Designing a minibinder against a carrier domain

How does a small helical protein cover a greasy patch that is ringed by charges? Exposed phenylalanine, isoleucine and methionine side chains offer surface to bury, but the acidic, basic and hydroxyl groups beside them give up their water at a cost. That is the problem posed by this site on a carrier domain-containing protein from Verrucomicrobiota.

Target sequence: MPVSEDRKQEITKSLKRCSEETLAAALRFEETKNLDELDAIILGVLARDAANPRPDGVASVTDDMKLIEDIGMDSFGMIEVVMTAEEVLGLTIATEELSGIVTLGDLKKFLRSKFGASAS

Starting binder sequence: SLSPPKAEDVAMSFEAARIFEQRFRGKYPESVELIAELLRLLEQVENSDDKAEQEELIEQIRAAQRKLLQISRDND

This is the structural model for those sequences.
């Protein structure tokens, strides 16, 4: 489905200060709903919002790394990431759904589950 | 799921509220009342023994945080 100009502007605003690659992935996701785009979107937003980023940003992070302890998120950054995900992915995320999200893998699995339990 | 919020979730919400106050203070005057509301809601969660009340308060906290982030995005 073609992406409306208003929706493009909303996504672009939500991804302000993210990389062009992150924005391109989000626009492709909006058009195609291809779940293969989610990892790039998630990593790009985490790269923007980490309060204590790793020296190489998100280049070496893995799914078992903890968002706060290993990737350097703080409580403010996590709220930014969740709100950005809601806006870009077209989701509504209830607070109790965030319980148990500790690692990057947890976050990826959670977001994929909003579009169907199996991404494969 | 209507599980009560965990103690660490409440502590993270207080931490986030303090960061909002610190970063927004003097920068976004329209945020002052909203930050005050956020802190009042957090205090109410701490003082609540009722699961349904706690969940409702946490949702109001989330709504206030979204409004604060929108203020930042609209002014940047």
């Amino acid at each position: 489905m073609p992406v409306s100009e208003d929706r493009k502007q909303e996504i672009t605003k939500s991804l302000k200060r993210c990389s062009e690659e992150t924005l391109a992935a989000a626009l492709r996701f909006e058009e195609t709903k291809n779940l293969d785009e989610l990892d790039a979107i998630i990593l790009g937003v985490l790269a923007r919002d980490a309060a204590n980023p790793r020296p190489d940003g998100v280049a070496s992070v893995t799914d078992d790394m903890k968002l706060i302890e290993d990737i350097g998120m703080d409580s403010f950054g996590m709220i930014e990431v969740v709100m950005t995900a809601e806006e870009v992915l077209g989701l509504t995320i209830a607070t109790e759904e965030l319980s148990g999200i500790v690692t990057l893998g947890d976050l990826k699995k959670f977001l994929r589950s909003k579009f169907g339990a199996s991404a494969s | 799921s209507l599980s009560p919020p965990k103690a660490e979730d409440v502590a993270m919400s207080f931490e986030a509220a303090r960061i909002f106050e610190q970063r927004f203070r003097g920068k976004y005057p329209e945020s002052v009342e909203l930050i005050a509301e956020l802190l009042r809601l957090l205090e109410q969660v701490e003082n609540s023994d009722d699961k349904a009340e706690q969940e409702e308060l946490i949702e109001q906290i989330r709504a206030a945080q979204r409004k604060l982030l929108q203020i930042s995005r609209d002014n940047d």

All structures and outcomes here come from computation, and none is measured in the laboratory. The 76-residue binder meets the target mainly through its first and third helices. Each round mutates the incumbent, the best design so far, and its mutations carry forward only if the variant scores above it.

Q: The binder's Ala16, on helix 1, rests against target Ser75 and Ile79. Its Glu59, on helix 3, hydrogen-bonds to target Thr95 near the like-charged Glu96. What do A16W and E59T do?

A: They make a poorer predicted binder, with no reliable placement on the target. Tryptophan may be too bulky, but the loss of the glutamate could also matter.

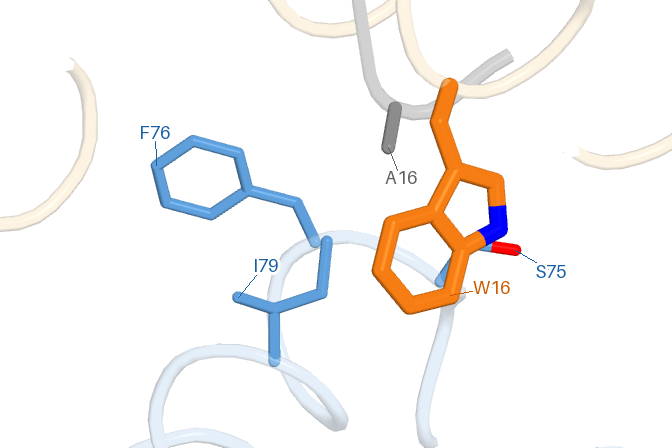
A16W beside target Ser75, Phe76 and Ile79, with the old side chain gray, the new one orange and target residues blue. Only one of the repeated predictions is pictured each time, with dashes for its possible hydrogen bonds; the description keeps to bonds found in a majority of the models.

Q: On helix 3, Leu69 lies against target Phe76, Ile79, Glu80 and Met83, while Gln70 only grazes the target. How do L69I and Q70E fare?

A: The variant scores about level with the incumbent. Ile69 keeps those partners except Ile79, and Glu70 stays peripheral, suggesting that a similar hydrophobe can serve at position 69.

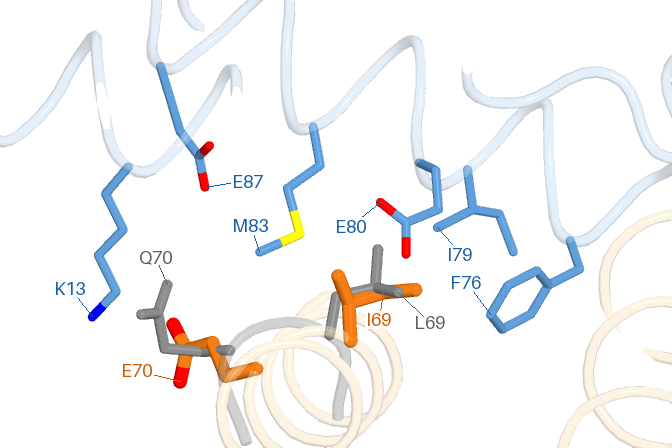
L69I and Q70E with target Lys13, Phe76, Ile79, Glu80, Met83 and Glu87.

Q: Binder Arg66 leans on target Met83 and forms a salt bridge with Glu86. Does R66K matter?

A: Not appreciably. Lysine makes both contacts, probably because it too carries a positive charge on a long stalk.

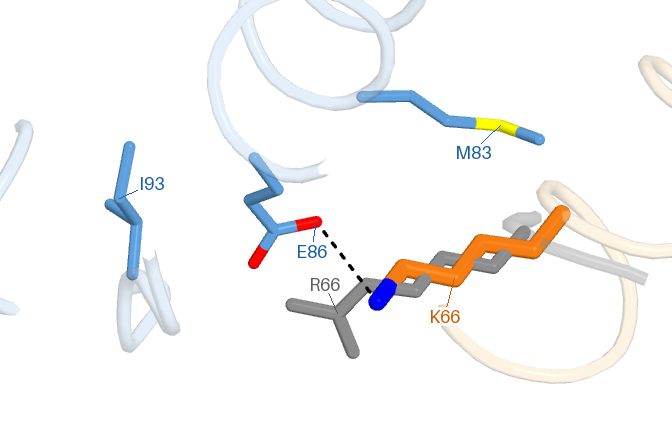
R66K near target Met83, Glu86 and Ile93.

Q: Asp9, early in binder helix 1, just brushes target Ser99. What follows from D9F?

A: A far better predicted binder, which becomes the incumbent. Phe9 settles on target Thr95, binder Pro5 meets Glu96 and Ser99, and binder Glu8 hydrogen-bonds to Ser99. The ring likely buries surface that the carboxylate could not, helping to seat this end of the helix.

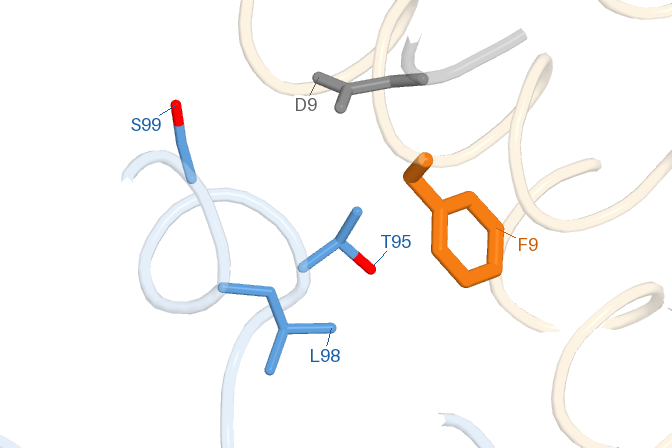
D9F with target Thr95, Leu98 and Ser99.

Q: Return to binder Ala16, against target Ser75 and Ile79. What about A16L?

A: The ranking hardly moves, so alanine stays. Leucine also reaches target Phe76, but binder Ile19 and Gln65 each give up a contact, which may offset the gain.

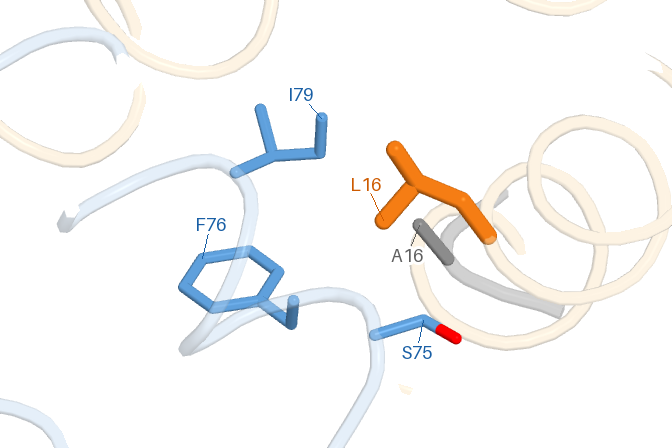
A16L beside target Ser75, Phe76 and Ile79.

Q: Binder Arg23 pairs with target Asp74 and lies on Phe76. Binder Arg73 bridges to target Glu80 and Glu87 and hydrogen-bonds to Thr84. What comes of R23Y with R73K?

A: This pair scores below the incumbent. Tyr23 finds no lasting partner, and Lys73 retains target Glu87 but loses Glu80 and Thr84. Lost salt bridges are a plausible cause, though either mutation could be responsible.

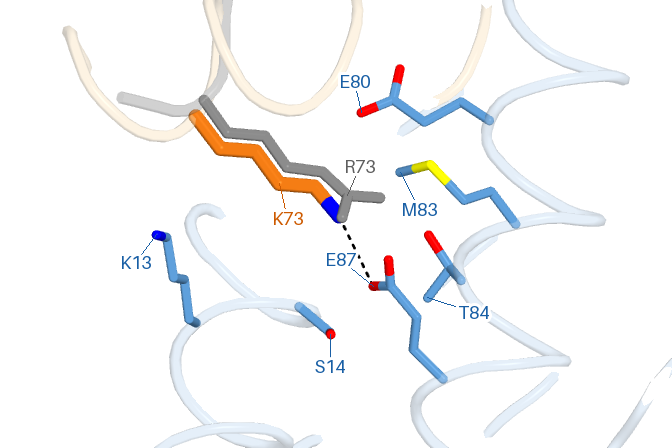
R73K among target Lys13, Ser14, Glu80, Met83, Thr84 and Glu87.

Q: Binder Glu15 hydrogen-bonds to target Ser75, which its neighbor Ala16 also touches. How do E15P and A16T compare?

A: They give a far poorer predicted binder. Thr16 hydrogen-bonds to Ser75, but Pro15 scarcely reaches it. Proline lacks a backbone amide hydrogen and may distort helix 1, although its effect is not separated from threonine's.

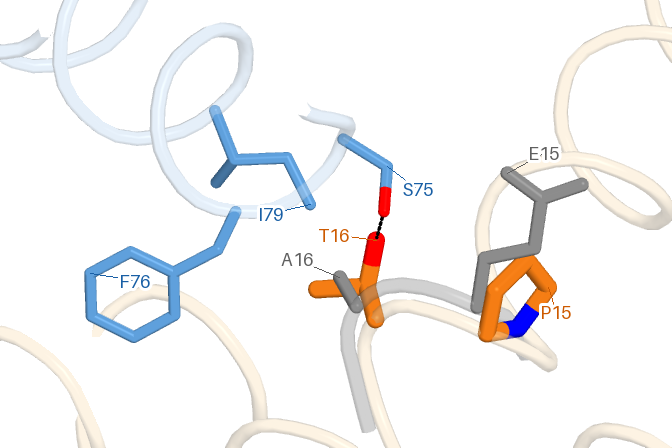
E15P and A16T with target Ser75, Phe76 and Ile79.

Q: Binder Phe24 touches target Phe76, and binder Gln70 skims Lys13 and Glu87. What happens with F24A and Q70D?

A: The result is roughly a tie. Neither new residue holds a contact, while binder Ala16 now meets Phe76. The ring at position 24 appears dispensable.

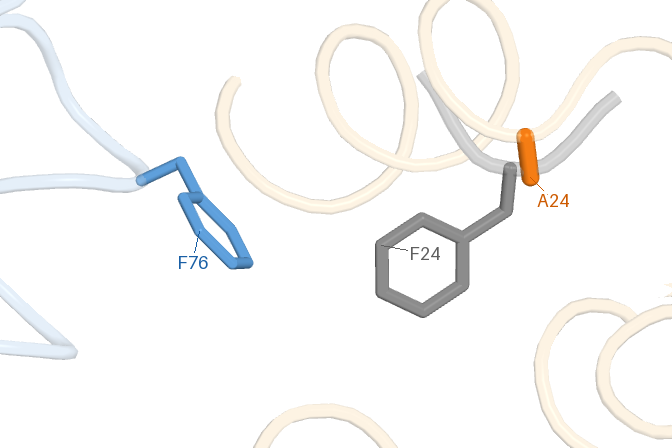
F24A beside target Phe76.

Q: Gln65, on helix 3, sits against target Ile79. Where does Q65M land?

A: About even with the incumbent. Methionine adds target Met83, but binder Arg23 and Phe24 slip off Phe76, so packing may simply be redistributed.

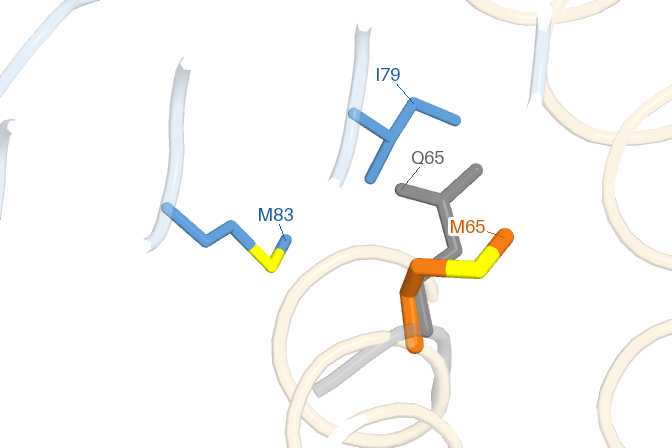
Q65M with target Ile79 and Met83.

Q: Binder Glu15 still bonds to target Ser75, and Ala16 still meets Ser75 and Ile79. What do E15D and A16F bring?

A: The variant scores above the incumbent and replaces it. Asp15 keeps the hydrogen bond, Phe16 lies against target Phe76 and Ile79, and binder Met12 also reaches Ile79. Fuller cover of the hydrophobic patch is a likely reason, but the credit belongs to the pair.

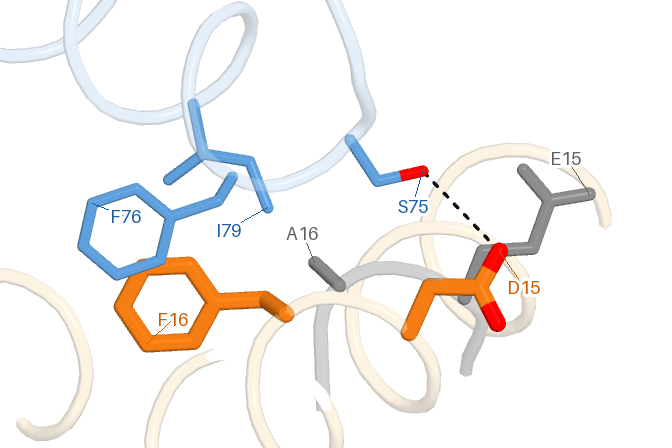
E15D and A16F beside target Ser75, Phe76 and Ile79.

Q: Binder Ser13 lies at the edge of target Ile79, and binder Arg66 now pairs with both Glu86 and Glu87. What of S13W with R66S?

A: It scores far below the incumbent. Trp13 does contact Ile79, but Ser66 makes neither salt bridge. Removing a positive charge from this acidic stretch may be costly, and the added bulk could contribute.

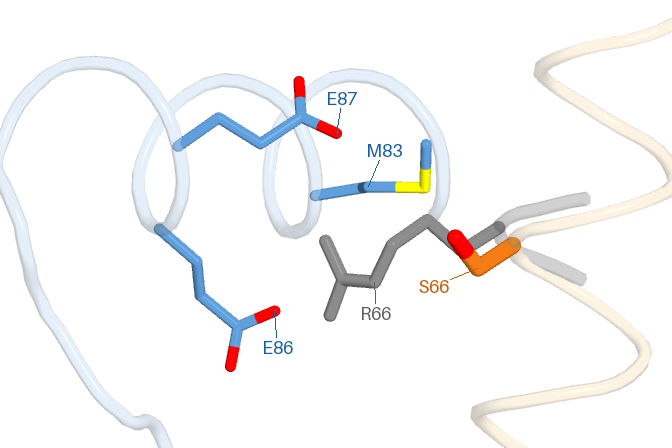
R66S with target Met83, Glu86 and Glu87.

Q: Binder Phe16 covers target Phe76 and Ile79, while binder Leu69 meets Phe76, Glu80 and Met83. How do F16Q and L69I fare?

A: The outcome is a much poorer predicted binder, even though Gln16 hydrogen-bonds to the backbone of target Ser75 and Ile69 adds Ile79. Since L69I is tolerated in an earlier pairing, suspicion falls on trading the ring for a polar amide.

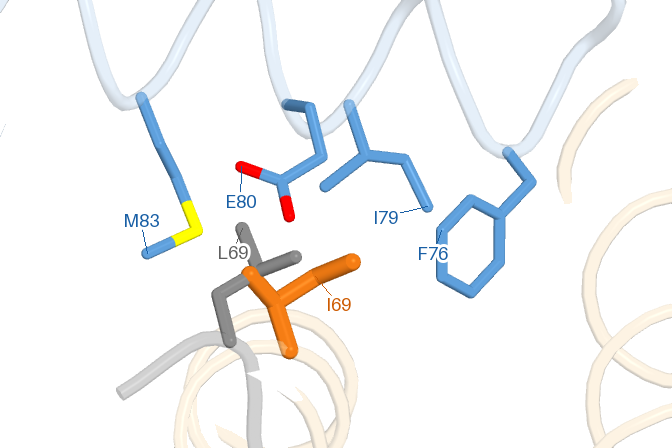
L69I among target Phe76, Ile79, Glu80 and Met83.

Q: With binder Phe16 on the same two target residues, what does F16W alone do?

A: The design falls far below the incumbent. Trp16 still touches target Phe76 and Ile79, so the contacts do not explain it. Perhaps the larger indole fits awkwardly.

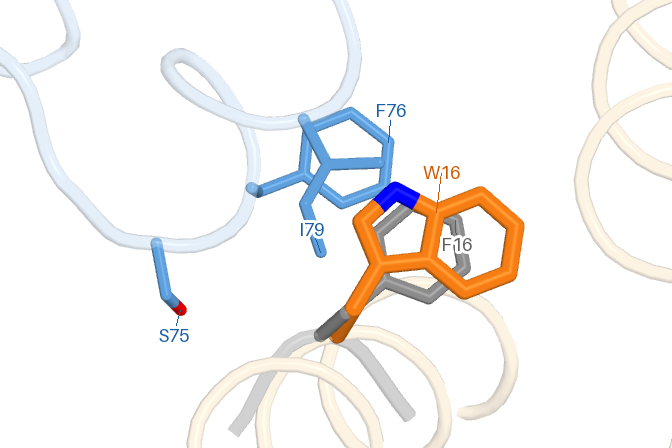
F16W beside target Ser75, Phe76 and Ile79.

Q: Binder Leu69 touches the target's acidic Glu80 as well as Phe76 and Met83. What is the effect of L69R?

A: It is a poorer predicted binder. Arg69 bridges to target Glu80 and Glu87 and bonds to Thr84, but leaves Phe76 and approaches the positive Arg48. Binder Arg66 loses Glu87 and Arg73 loses Thr84, so the newcomer seems to compete with its neighbors.

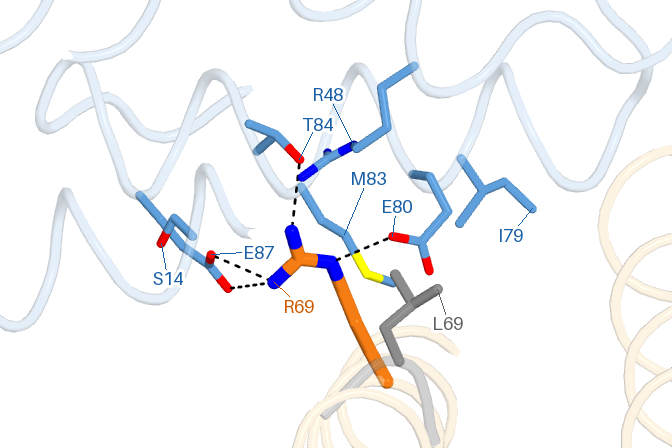
L69R with target Arg48, Glu80, Met83, Thr84 and Glu87.

Q: Phe20, on helix 1, rests on target Phe76. What about F20D?

A: The variant scores far below the incumbent, and its position on the target becomes uncertain. A carboxylate beside that ring would probably shed water without gaining a partner.

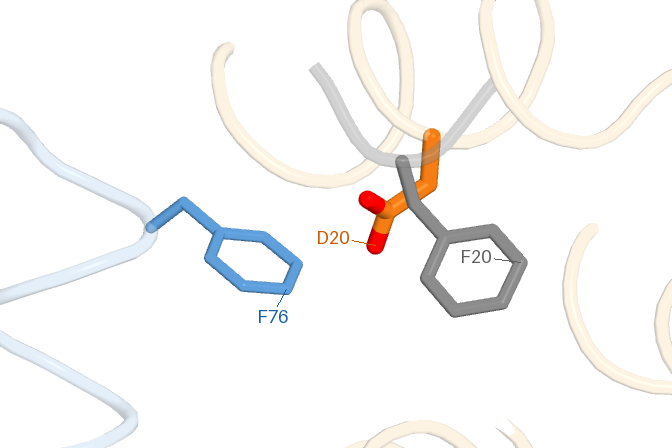
F20D, laid onto the earlier design's pose, beside target Phe76.

Q: Binder Arg23 engages both target Asp74 and Phe76. How does R23W do?

A: It scores below the incumbent. Tryptophan keeps the contact with Phe76 but loses the salt bridge, as tyrosine does, suggesting that the charge matters here.

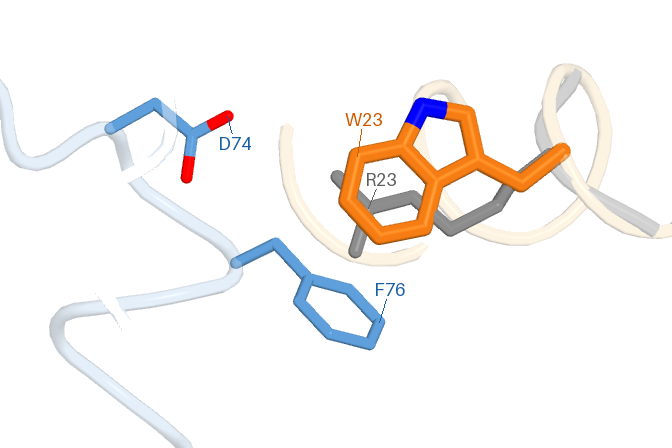
R23W with target Asp74 and Phe76.

Q: Binder Lys6 hovers at the margin of target Thr95 and Glu96, and binder Phe20 sits on Phe76. What do K6I and F20A yield?

A: A better predicted binder, and both mutations are kept. Ile6 nestles against Thr95 and Glu96, Ala20 still touches Phe76, and binder Phe9 reaches target Leu98, although Asp15 lets go of Ser75. Closer packing at the start of helix 1 may explain the gain, but neither mutation is tested alone.

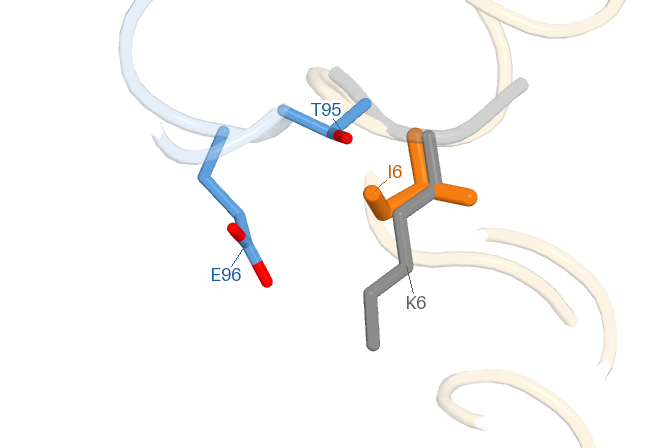
K6I beside target Thr95 and Glu96.

Q: Binder Gln65 contacts target Ile79, and binder Gln70 lightly meets Lys13. What changes with Q65E and Q70E?

A: The standing is essentially unchanged. Glu65 still lies on Ile79, while Glu70 comes near the like-charged target Glu87. A regained bridge from binder Arg66 to Glu87 may compensate.

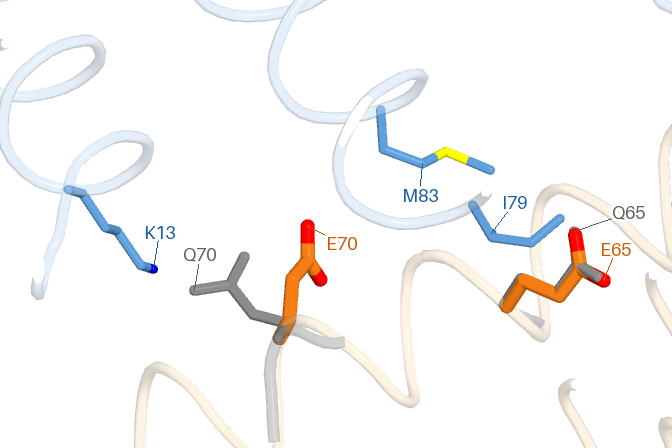
Q65E and Q70E with target Lys13, Ile79 and Met83.

Q: Binder Gln65 remains on target Ile79, and binder Arg73 links Glu80, Thr84 and Glu87. What results from Q65V and R73S?

A: Together they score below the incumbent. Val65 makes only glancing contact, and Ser73 keeps just a backbone hydrogen bond to target Lys16. Losing arginine's polar network is a likely cause, though valine may share the blame.

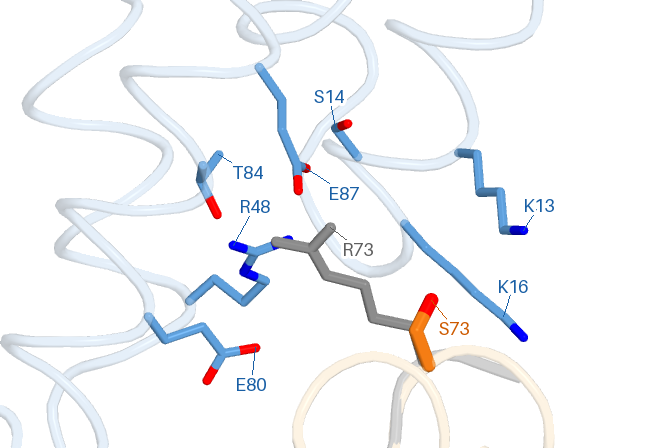
R73S among target Lys16, Arg48, Glu80, Thr84 and Glu87.

The best design overall carries K6I, D9F, E15D, A16F and F20A. It scores far above the start, and its interface is predicted with confidence.

Final binder sequence: SLSPPIAEFVAMSFDFARIAEQRFRGKYPESVELIAELLRLLEQVENSDDKAEQEELIEQIRAAQRKLLQISRDND

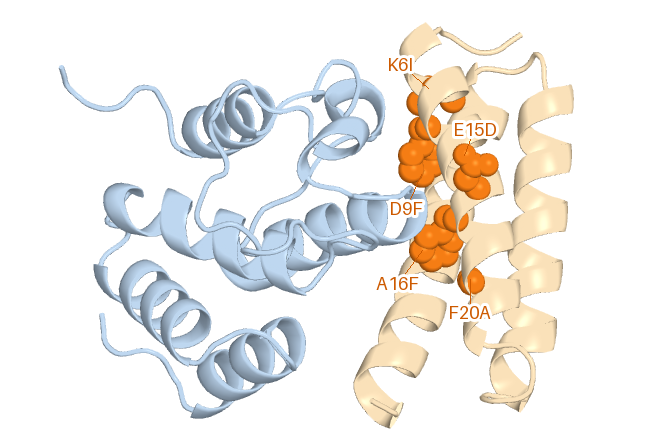
The final complex, with the target pale blue, the binder pale orange and side chains that differ from the start as orange spheres.

What does this target want from a binder? The predictions favor a hydrophobic face on helix 1. Phe9 gives the clearest single gain and, with Ile6, covers the area around target Thr95. Met12 and Phe16 cover target Ile79, while Phe16, Ile19 and Ala20 gather around Phe76. Helix 3 completes the patch with leucine, or apparently isoleucine, at position 69.

Around that patch, the predictions favor positive side chains facing the target's acids: Arg23 for Asp74, arginine or lysine at 66 for Glu86, and Arg73 for Glu80 and Glu87. Binder Arg62 also pairs with Glu86 but is never varied. Binder positions 24, 65 and 70 tolerate some change. The things to avoid are tryptophan at 16, aspartate at 20, arginine at 69 and loss of the flanking salt bridges, along with, on the weaker evidence of paired mutations, proline at 15 and polar side chains at 16.